Designing a nanobody against a TetR family protein

The target is a tetracycline repressor TetR C-terminal domain-containing protein, and the sequence used may cover only one domain of it. The binding site is mostly helical, mixing nonpolar side chains with charged and polar ones, and takes in part of the neighboring loops. The binder is a nanobody of 113 residues. Every structure and every effect on binding here comes from computational prediction, not from a laboratory test.

Target sequence: MARPRQQLLSPEIIADAAMRLVAKNGDFTIPGVAAALGVHPSSLYHHLPGGRLAIVHQMRQRLYSALDLGSSMDSSRPALDRLRQWMRAYRSATAQVPEAVTVLVGAQVEDRPTLEIYEALFVILRDAGVPREQRVAASAMIDAVVLGSAVDAGSPVPLWRIGAEDLPELRDVAATDDDERRNESGFELAVDAVVVAVASMSRPG

Starting binder sequence: QVQLQESGGGLVQPGGSLRLSCAASGTSSSLNAAGWYRQAPGKERELVASILIFDLLVYAESVEGRFTISRDNVKNTLYLQMNSLKPEDTAMYYCRDKSTVSWGQGTQVTVSS

Predicted complex (target, then binder):
Amino acid sequence: MARPRQQLLSPEIIADAAMRLVAKNGDFTIPGVAAALGVHPSSLYHHLPGGRLAIVHQMRQRLYSALDLGSSMDSSRPALDRLRQWMRAYRSATAQVPEAVTVLVGAQVEDRPTLEIYEALFVILRDAGVPREQRVAASAMIDAVVLGSAVDAGSPVPLWRIGAEDLPELRDVAATDDDERRNESGFELAVDAVVVAVASMSRPG
Amino acid sequence: QVQLQESGGGLVQPGGSLRLSCAASGTSSSLNAAGWYRQAPGKERELVASILIFDLLVYAESVEGRFTISRDNVKNTLYLQMNSLKPEDTAMYYCRDKSTVSWGQGTQVTVSS
Repeated sequence: MARPRQQLLSPEIIADAAMRLVAKNGDFTIPGVAAALGVHPSSLYHHLPGGRLAIVHQMRQRLYSALDLGSSMDSSRPALDRLRQWMRAYRSATAQVPEAVTVLVGAQVEDRPTLEIYEALFVILRDAGVPREQRVAASAMIDAVVLGSAVDAGSPVPLWRIGAEDLPELRDVAATDDDERRNESGFELAVDAVVVAVASMSRPG
Repeated sequence: QVQLQESGGGLVQPGGSLRLSCAASGTSSSLNAAGWYRQAPGKERELVASILIFDLLVYAESVEGRFTISRDNVKNTLYLQMNSLKPEDTAMYYCRDKSTVSWGQGTQVTVSS
């Protein structure tokens, strides 16, 4: 019989258990996390008094703390190139656990790593010349593209299943190589479109 | 762009073992978040095992204790060690790199007496 491993609870251990449940099932519950860790739910509240919201906060910290925004923060590069890199980096990090997106979007952003991701975006939008009053709307558009792409990336099955239906346009594209690359190709097209839209919002300097 | 190539499938008797490999190549491939999925005929593709960030491991209930996922960062290769194979494990097995949202072409595993 293998020696029992000592289980020391911490916010990180609790968040990691929640992350595993989310990756497996698309969500977590407090009793489910407690069961996965072999503890009573009251032990979780002792370490994370904020309950579910506190766990979600820790999951964001775990998911995004290692995200390297890299050249998107390099002010010597054109702002629109930085925007492309920002979008790709954020989507790539989020797509590591695409099942988490629905859990995360249901909670206010409070963790420093995620707040810094958004701060970087607003710096890029400022440098791109987007008027201050349009930056929040621009950020909402960009965020929807990134998160929507990341959610779509999580599906293990093709989006369309066509039987005998008379749907010739959809049938022509379903189950093709283009369908198989739908998420990746669609995201890059969206990046191009966002860059055009942001450029059209900018005012001369 | 990342390219993923699975190998190691084949025909094996119940109780046997196989080791699947998924080699990643391309400019941004790292397999930091990657997994194995499978699809039996007439069924939906399902998760078998994943490595998440910080090397957190997730296994489907049906394979837990029998299958082991691992990664070799130097060779940029994801592995699935499958022990105590059962007929219900028969499927096409696919590798996925979640960071680049890429799939491999699959490798067939057939478990039959």

Residues are numbered sequentially along each chain, not by an antibody scheme. At the start, the binder's CDR2 loop lies against the target's D16, M19, R20, A23, K24, R62, L63 and Q96. Its CDR3 loop reaches target residues including S92, Q96, A153 and N183, while its framework rests on the target's P156 and V157. Each mutant is made from the running best and compared with it, beginning with this design.

Is the binder predicted to bind the target better with V to L at position 58? No, about the same. In CDR2, V58 packs against the target's R20 and K24. The longer leucine touches A23 and K24 instead, and the binder's L56 loses its contact with R20. One nonpolar contact seems to be traded for another, and the starting design remains the running best.

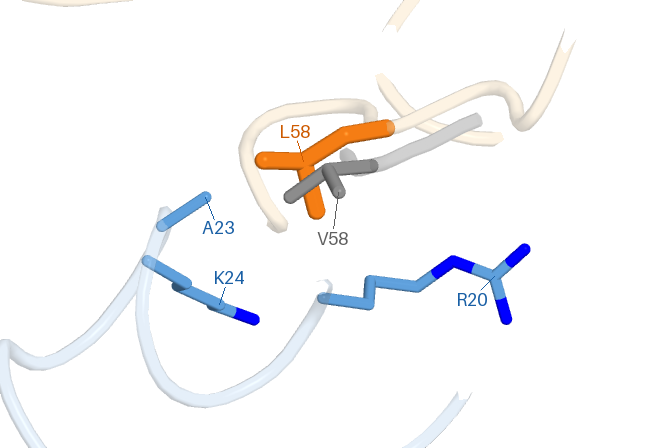
V to L at position 58 beside the target's R20, A23 and K24, with the old side chain in gray, the new one in orange and target residues in blue. These views use one predicted model apiece and draw its polar contacts as dashes; the text goes by what most predictions agree on, which may be fewer bonds.

How is predicted binding affected by L to T at position 57? Positively. The leucine at this CDR2 position only grazes the target's R20, whereas the threonine hydrogen bonds to it through the backbone. Elsewhere, the binder's I53 gains contact with the target's R62, and framework residue E64 forms a salt bridge with the target's K24. The benefit may come from how the whole loop settles, more than from the new side chain itself. This mutant becomes the running best.

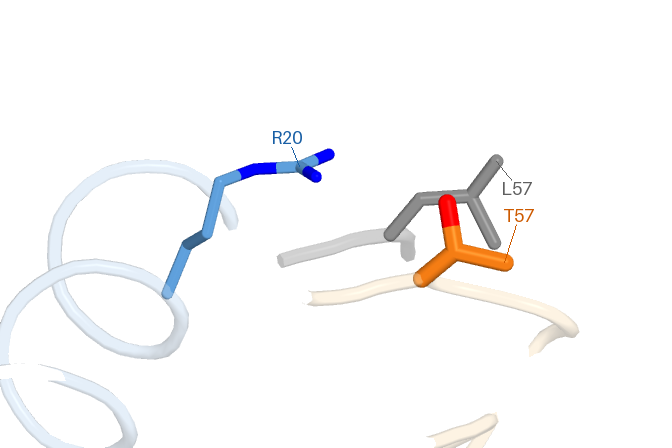
L to T at position 57, with the target's R20.

Is the mutant with S to Y at position 102 predicted to bind more strongly? No, it appears to bind far more weakly. In CDR3, S102 hydrogen bonds to the target's E184. With tyrosine, no reliable bound arrangement emerges, so there are no new contacts to inspect. Both residues carry a hydroxyl, but a rigid ring holds it much farther out and may not fit here. S102 stays.

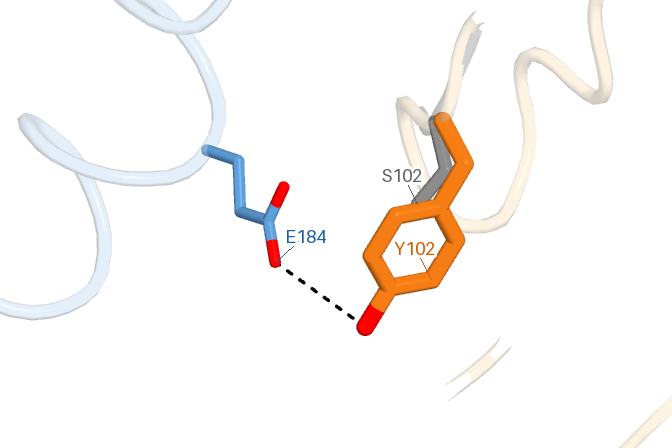
S to Y at position 102, with the target's E184.

Does the modelled binder hold the target better with V to T at position 58? No, much worse. Threonine has nearly the shape of valine, with a hydroxyl in place of a methyl group, yet the complex can no longer be placed with confidence. V58 lies against the target's R20 and K24, whose charged tips sit on long hydrocarbon stems. Since leucine is tolerated, this spot probably favors a nonpolar partner for those stems. The valine is kept.

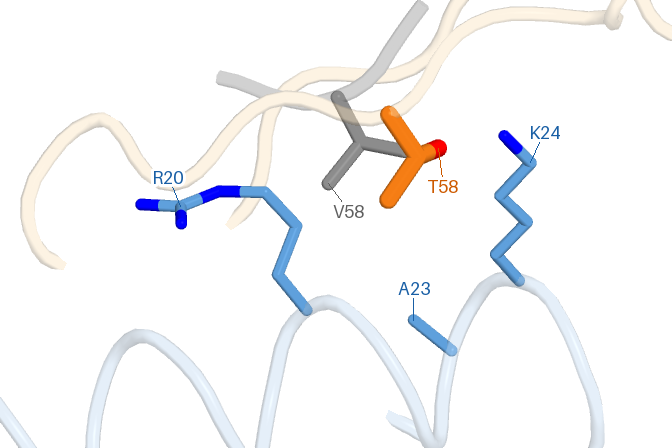
V to T at position 58, with the target's R20, A23 and K24.

What does V to E at position 101 do to predicted binding? It weakens it greatly. In the running best, this CDR3 valine sits against the target's R91, A153 and N183. Glutamate might seem a good partner for R91, but the prediction finds no convincing way to dock the mutant. The target's E184 is also close, so repulsion or the cost of burying a charge could be responsible. The edit is dropped.

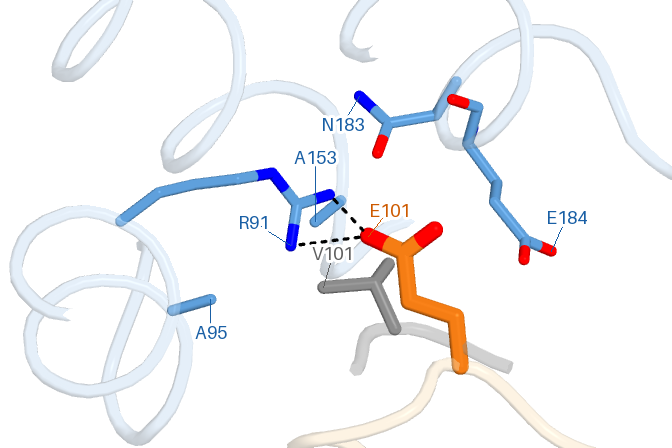
V to E at position 101, with the target's R91, A95, A153, N183 and E184.

Is the mutant with F to W at position 54 expected to bind more strongly? Yes, far more strongly. In CDR2, F54 touches only the target's R62. Tryptophan spreads across M19, R62 and L63 and hydrogen bonds to D16, which suggests that both its broader ring and its NH group suit this patch.

The neighbors adjust too. The binder's L52 and I53 make new contacts with the target's Q96, and L56 reaches M19. Meanwhile I53 leaves the target's R62 and L63, and the binder's S99 loses its backbone hydrogen bond to S92. This mutant is the new running best.

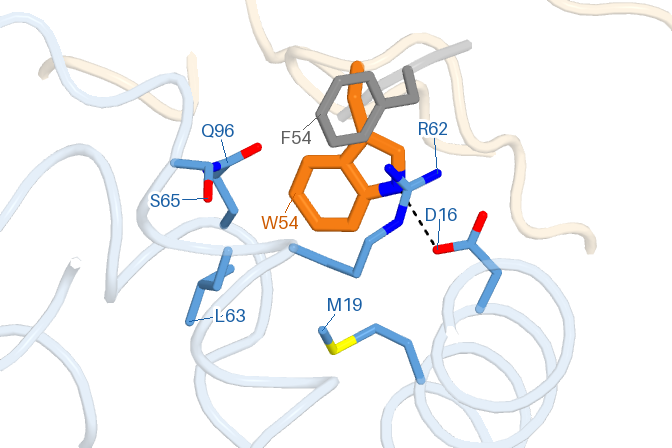
F to W at position 54, with the target's D16, M19, R62, L63, S65 and Q96.

Does the binder do better in the prediction with I to D at position 53, S to G at position 99 and V to G at position 101? Yes, better. In CDR2, D53 keeps the isoleucine's packing and backbone hydrogen bond with the target's Q96 and adds a further hydrogen bond, as a carboxylate can with an amide. In CDR3, G99 bonds to the target's S92 through the backbone, replacing the serine's hydrogen bond. G101 gives up the valine's packing and only brushes the target's R91 and E184. The edits arrive together, so none can take the credit alone, and all three are carried forward.

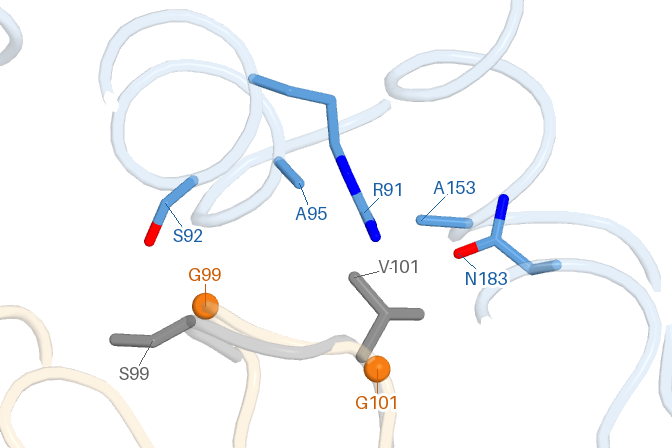
V to G at position 101 and S to G at position 99, with the target's R91, S92, A95, A153 and N183.

How is computed binding affected by L to G at position 56? Negatively. This CDR2 leucine rests on the target's D16, M19 and R20, while glycine makes no lasting contact. The backbone hydrogen bond from the binder's T57 to R20 disappears as well. The leucine probably both covers the helix surface and steadies its own loop, and it is retained.

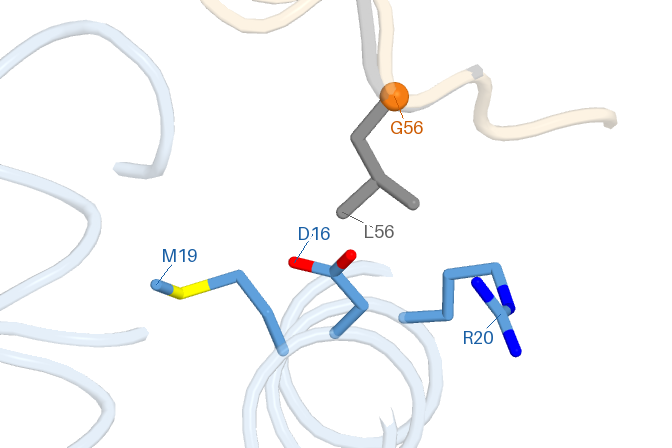
L to G at position 56, with the target's D16, M19 and R20.

Is the mutant with W to I at position 54 predicted to bind more tightly? No, it appears to bind more weakly. Isoleucine keeps the contact with the target's R62 but loses M19, L63 and the hydrogen bond to D16. The binder's V58 also slips off the target's K24. Being nonpolar is apparently not enough without the ring's reach and hydrogen bond donor, so W54 stays.

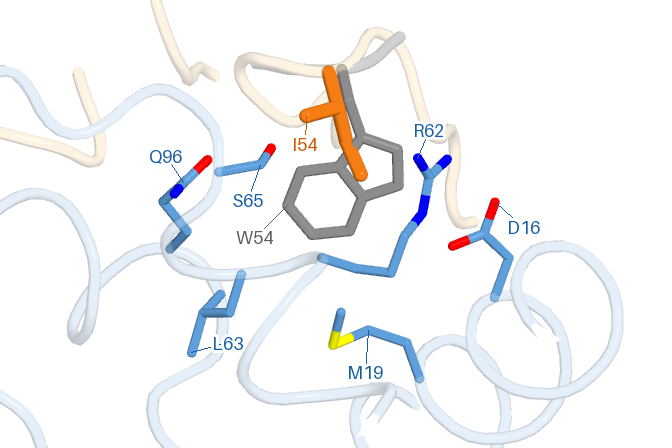
W to I at position 54, with the target's D16, M19, R62, L63, S65 and Q96.

Is the binder expected to bind better with G to T at position 99? No, about the same. Threonine preserves the backbone hydrogen bond to the target's S92, adds another to R91 and packs against S92. These extra contacts bring no clear gain, for reasons the structure does not reveal. The running best keeps its glycine.

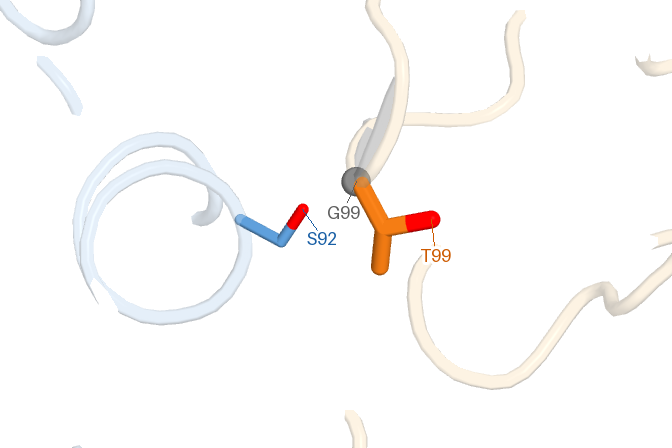
G to T at position 99, with the target's S92.

How does predicted binding respond to R to I at position 96, T to S at position 100 and S to R at position 102? It hardly changes. All three lie in CDR3. The binder's R96 hydrogen bonds to the backbone of the target's A153, and isoleucine makes no stable contact in its place. S100 loses the threonine's backbone hydrogen bond to the target's R91, only skimming R91 and E184. R102 replaces the serine's hydrogen bond to E184 with packing and a salt bridge, so a long, flexible side chain can fit where tyrosine apparently cannot. Gains and losses may cancel, or each may be small. None of these edits is kept.

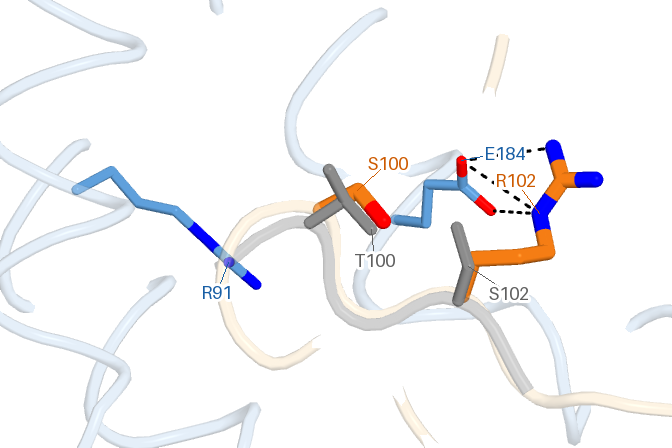
T to S at position 100 and S to R at position 102, with the target's R91 and E184.

Is the mutant with V to W at position 58 predicted to bind more strongly? No, it appears comparable. V58 now touches the target's A23 and K24, and tryptophan extends that contact to R20, while the binder's G99 loses its backbone hydrogen bond to S92. Taken with leucine and threonine, this suggests that nonpolar character matters more here than size. The running best is unchanged.

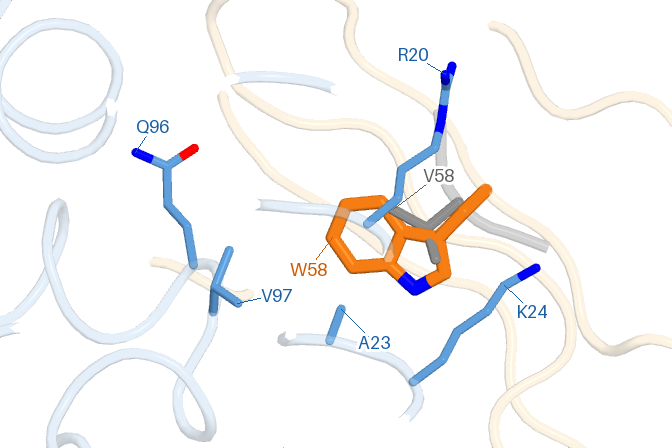
V to W at position 58, with the target's R20, A23, K24, Q96 and V97.

Does the modelled binder fare better with L to I at position 56, R to Q at position 96 and G to D at position 99? No, far worse. The edits put at risk L56's packing on the target's D16, M19 and R20, the bond from the binder's R96 to A153, and G99's bond to S92. No trustworthy complex is predicted, so the contacts cannot show which edit is responsible. All three are discarded.

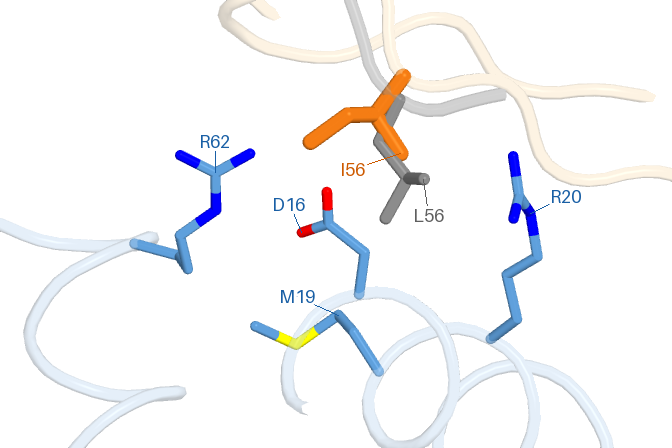
L to I at position 56, with the mutant laid onto the earlier design's pose beside the target's D16, M19, R20 and R62.

How is predicted binding affected by W to S at position 54, G to L at position 99 and G to V at position 101? Very negatively. Serine scarcely reaches the target's R62 and loses the tryptophan's other contacts. L99 keeps the backbone bond to S92, and V101 only lightly touches R91, N183 and E184. Elsewhere the binder's D53 loses a hydrogen bond to the target's Q96, V58 leaves K24, and W103 leaves E180. Given the isoleucine result, losing W54 is a likely contributor, though this mutant does not isolate it. The edits are set aside.

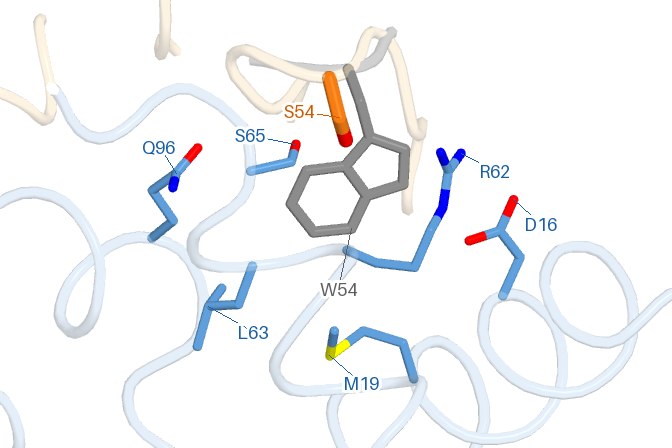
W to S at position 54, with the target's D16, M19, R62, L63, S65 and Q96.

Is the mutant with W to K at position 54 expected to bind more strongly? No, it appears to bind much more weakly. Lysine could in principle pair with the target's D16, but it only packs against R62, which has the same charge. The binder's D53 and L56 gain contacts with R62, while D53 loses packing and a hydrogen bond at the target's Q96, and L52 loses V97. A thin, charged chain seems a poor substitute for the broad ring, and W54 remains.

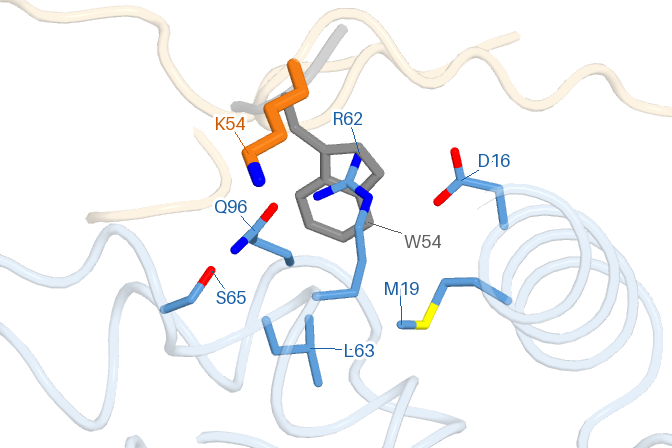
W to K at position 54, with the target's D16, M19, R62, L63, S65 and Q96.

The best design overall carries I to D at position 53, F to W at position 54, L to T at position 57, S to G at position 99 and V to G at position 101. It is predicted to bind far better than the start, and its interface is modelled with confidence.

Final binder sequence: QVQLQESGGGLVQPGGSLRLSCAASGTSSSLNAAGWYRQAPGKERELVASILDWDLTVYAESVEGRFTISRDNVKNTLYLQMNSLKPEDTAMYYCRDKGTGSWGQGTQVTVSS

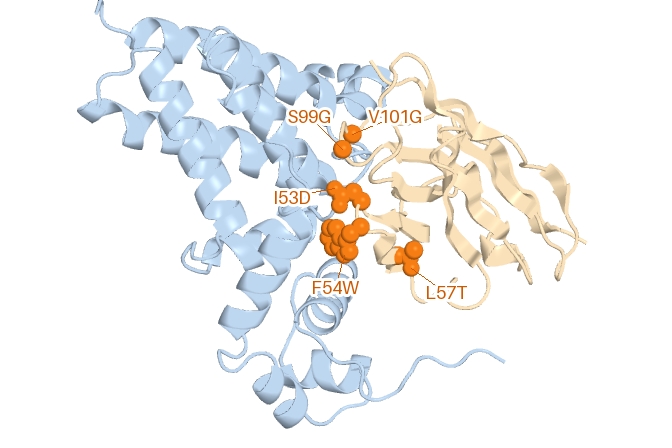
The whole final complex, with the target in pale blue, the binder in pale orange and the side chains that differ from the start as orange spheres.

Against this target, the predictions favor an interface built around CDR2. They prefer tryptophan at position 54, covering the target's M19, R62 and L63 and bonding to D16, with leucine at 56 against D16, M19 and R20. They favor threonine over leucine at 57, and a nonpolar residue at 58 beside A23 and K24. Aspartate at 53 pairs with the target's Q96, though its benefit is seen only alongside other edits.

In CDR3, the predictions accept glycine or threonine at 99, with the backbone bonding to the target's S92, glycine or valine at 101, and serine at 102 facing E184. Arginine also fits at 102, at least with its accompanying edits. The substitutions they disfavor are isoleucine or lysine at 54, and probably serine too, along with glycine at 56, threonine at 58, glutamate at 101 and tyrosine at 102.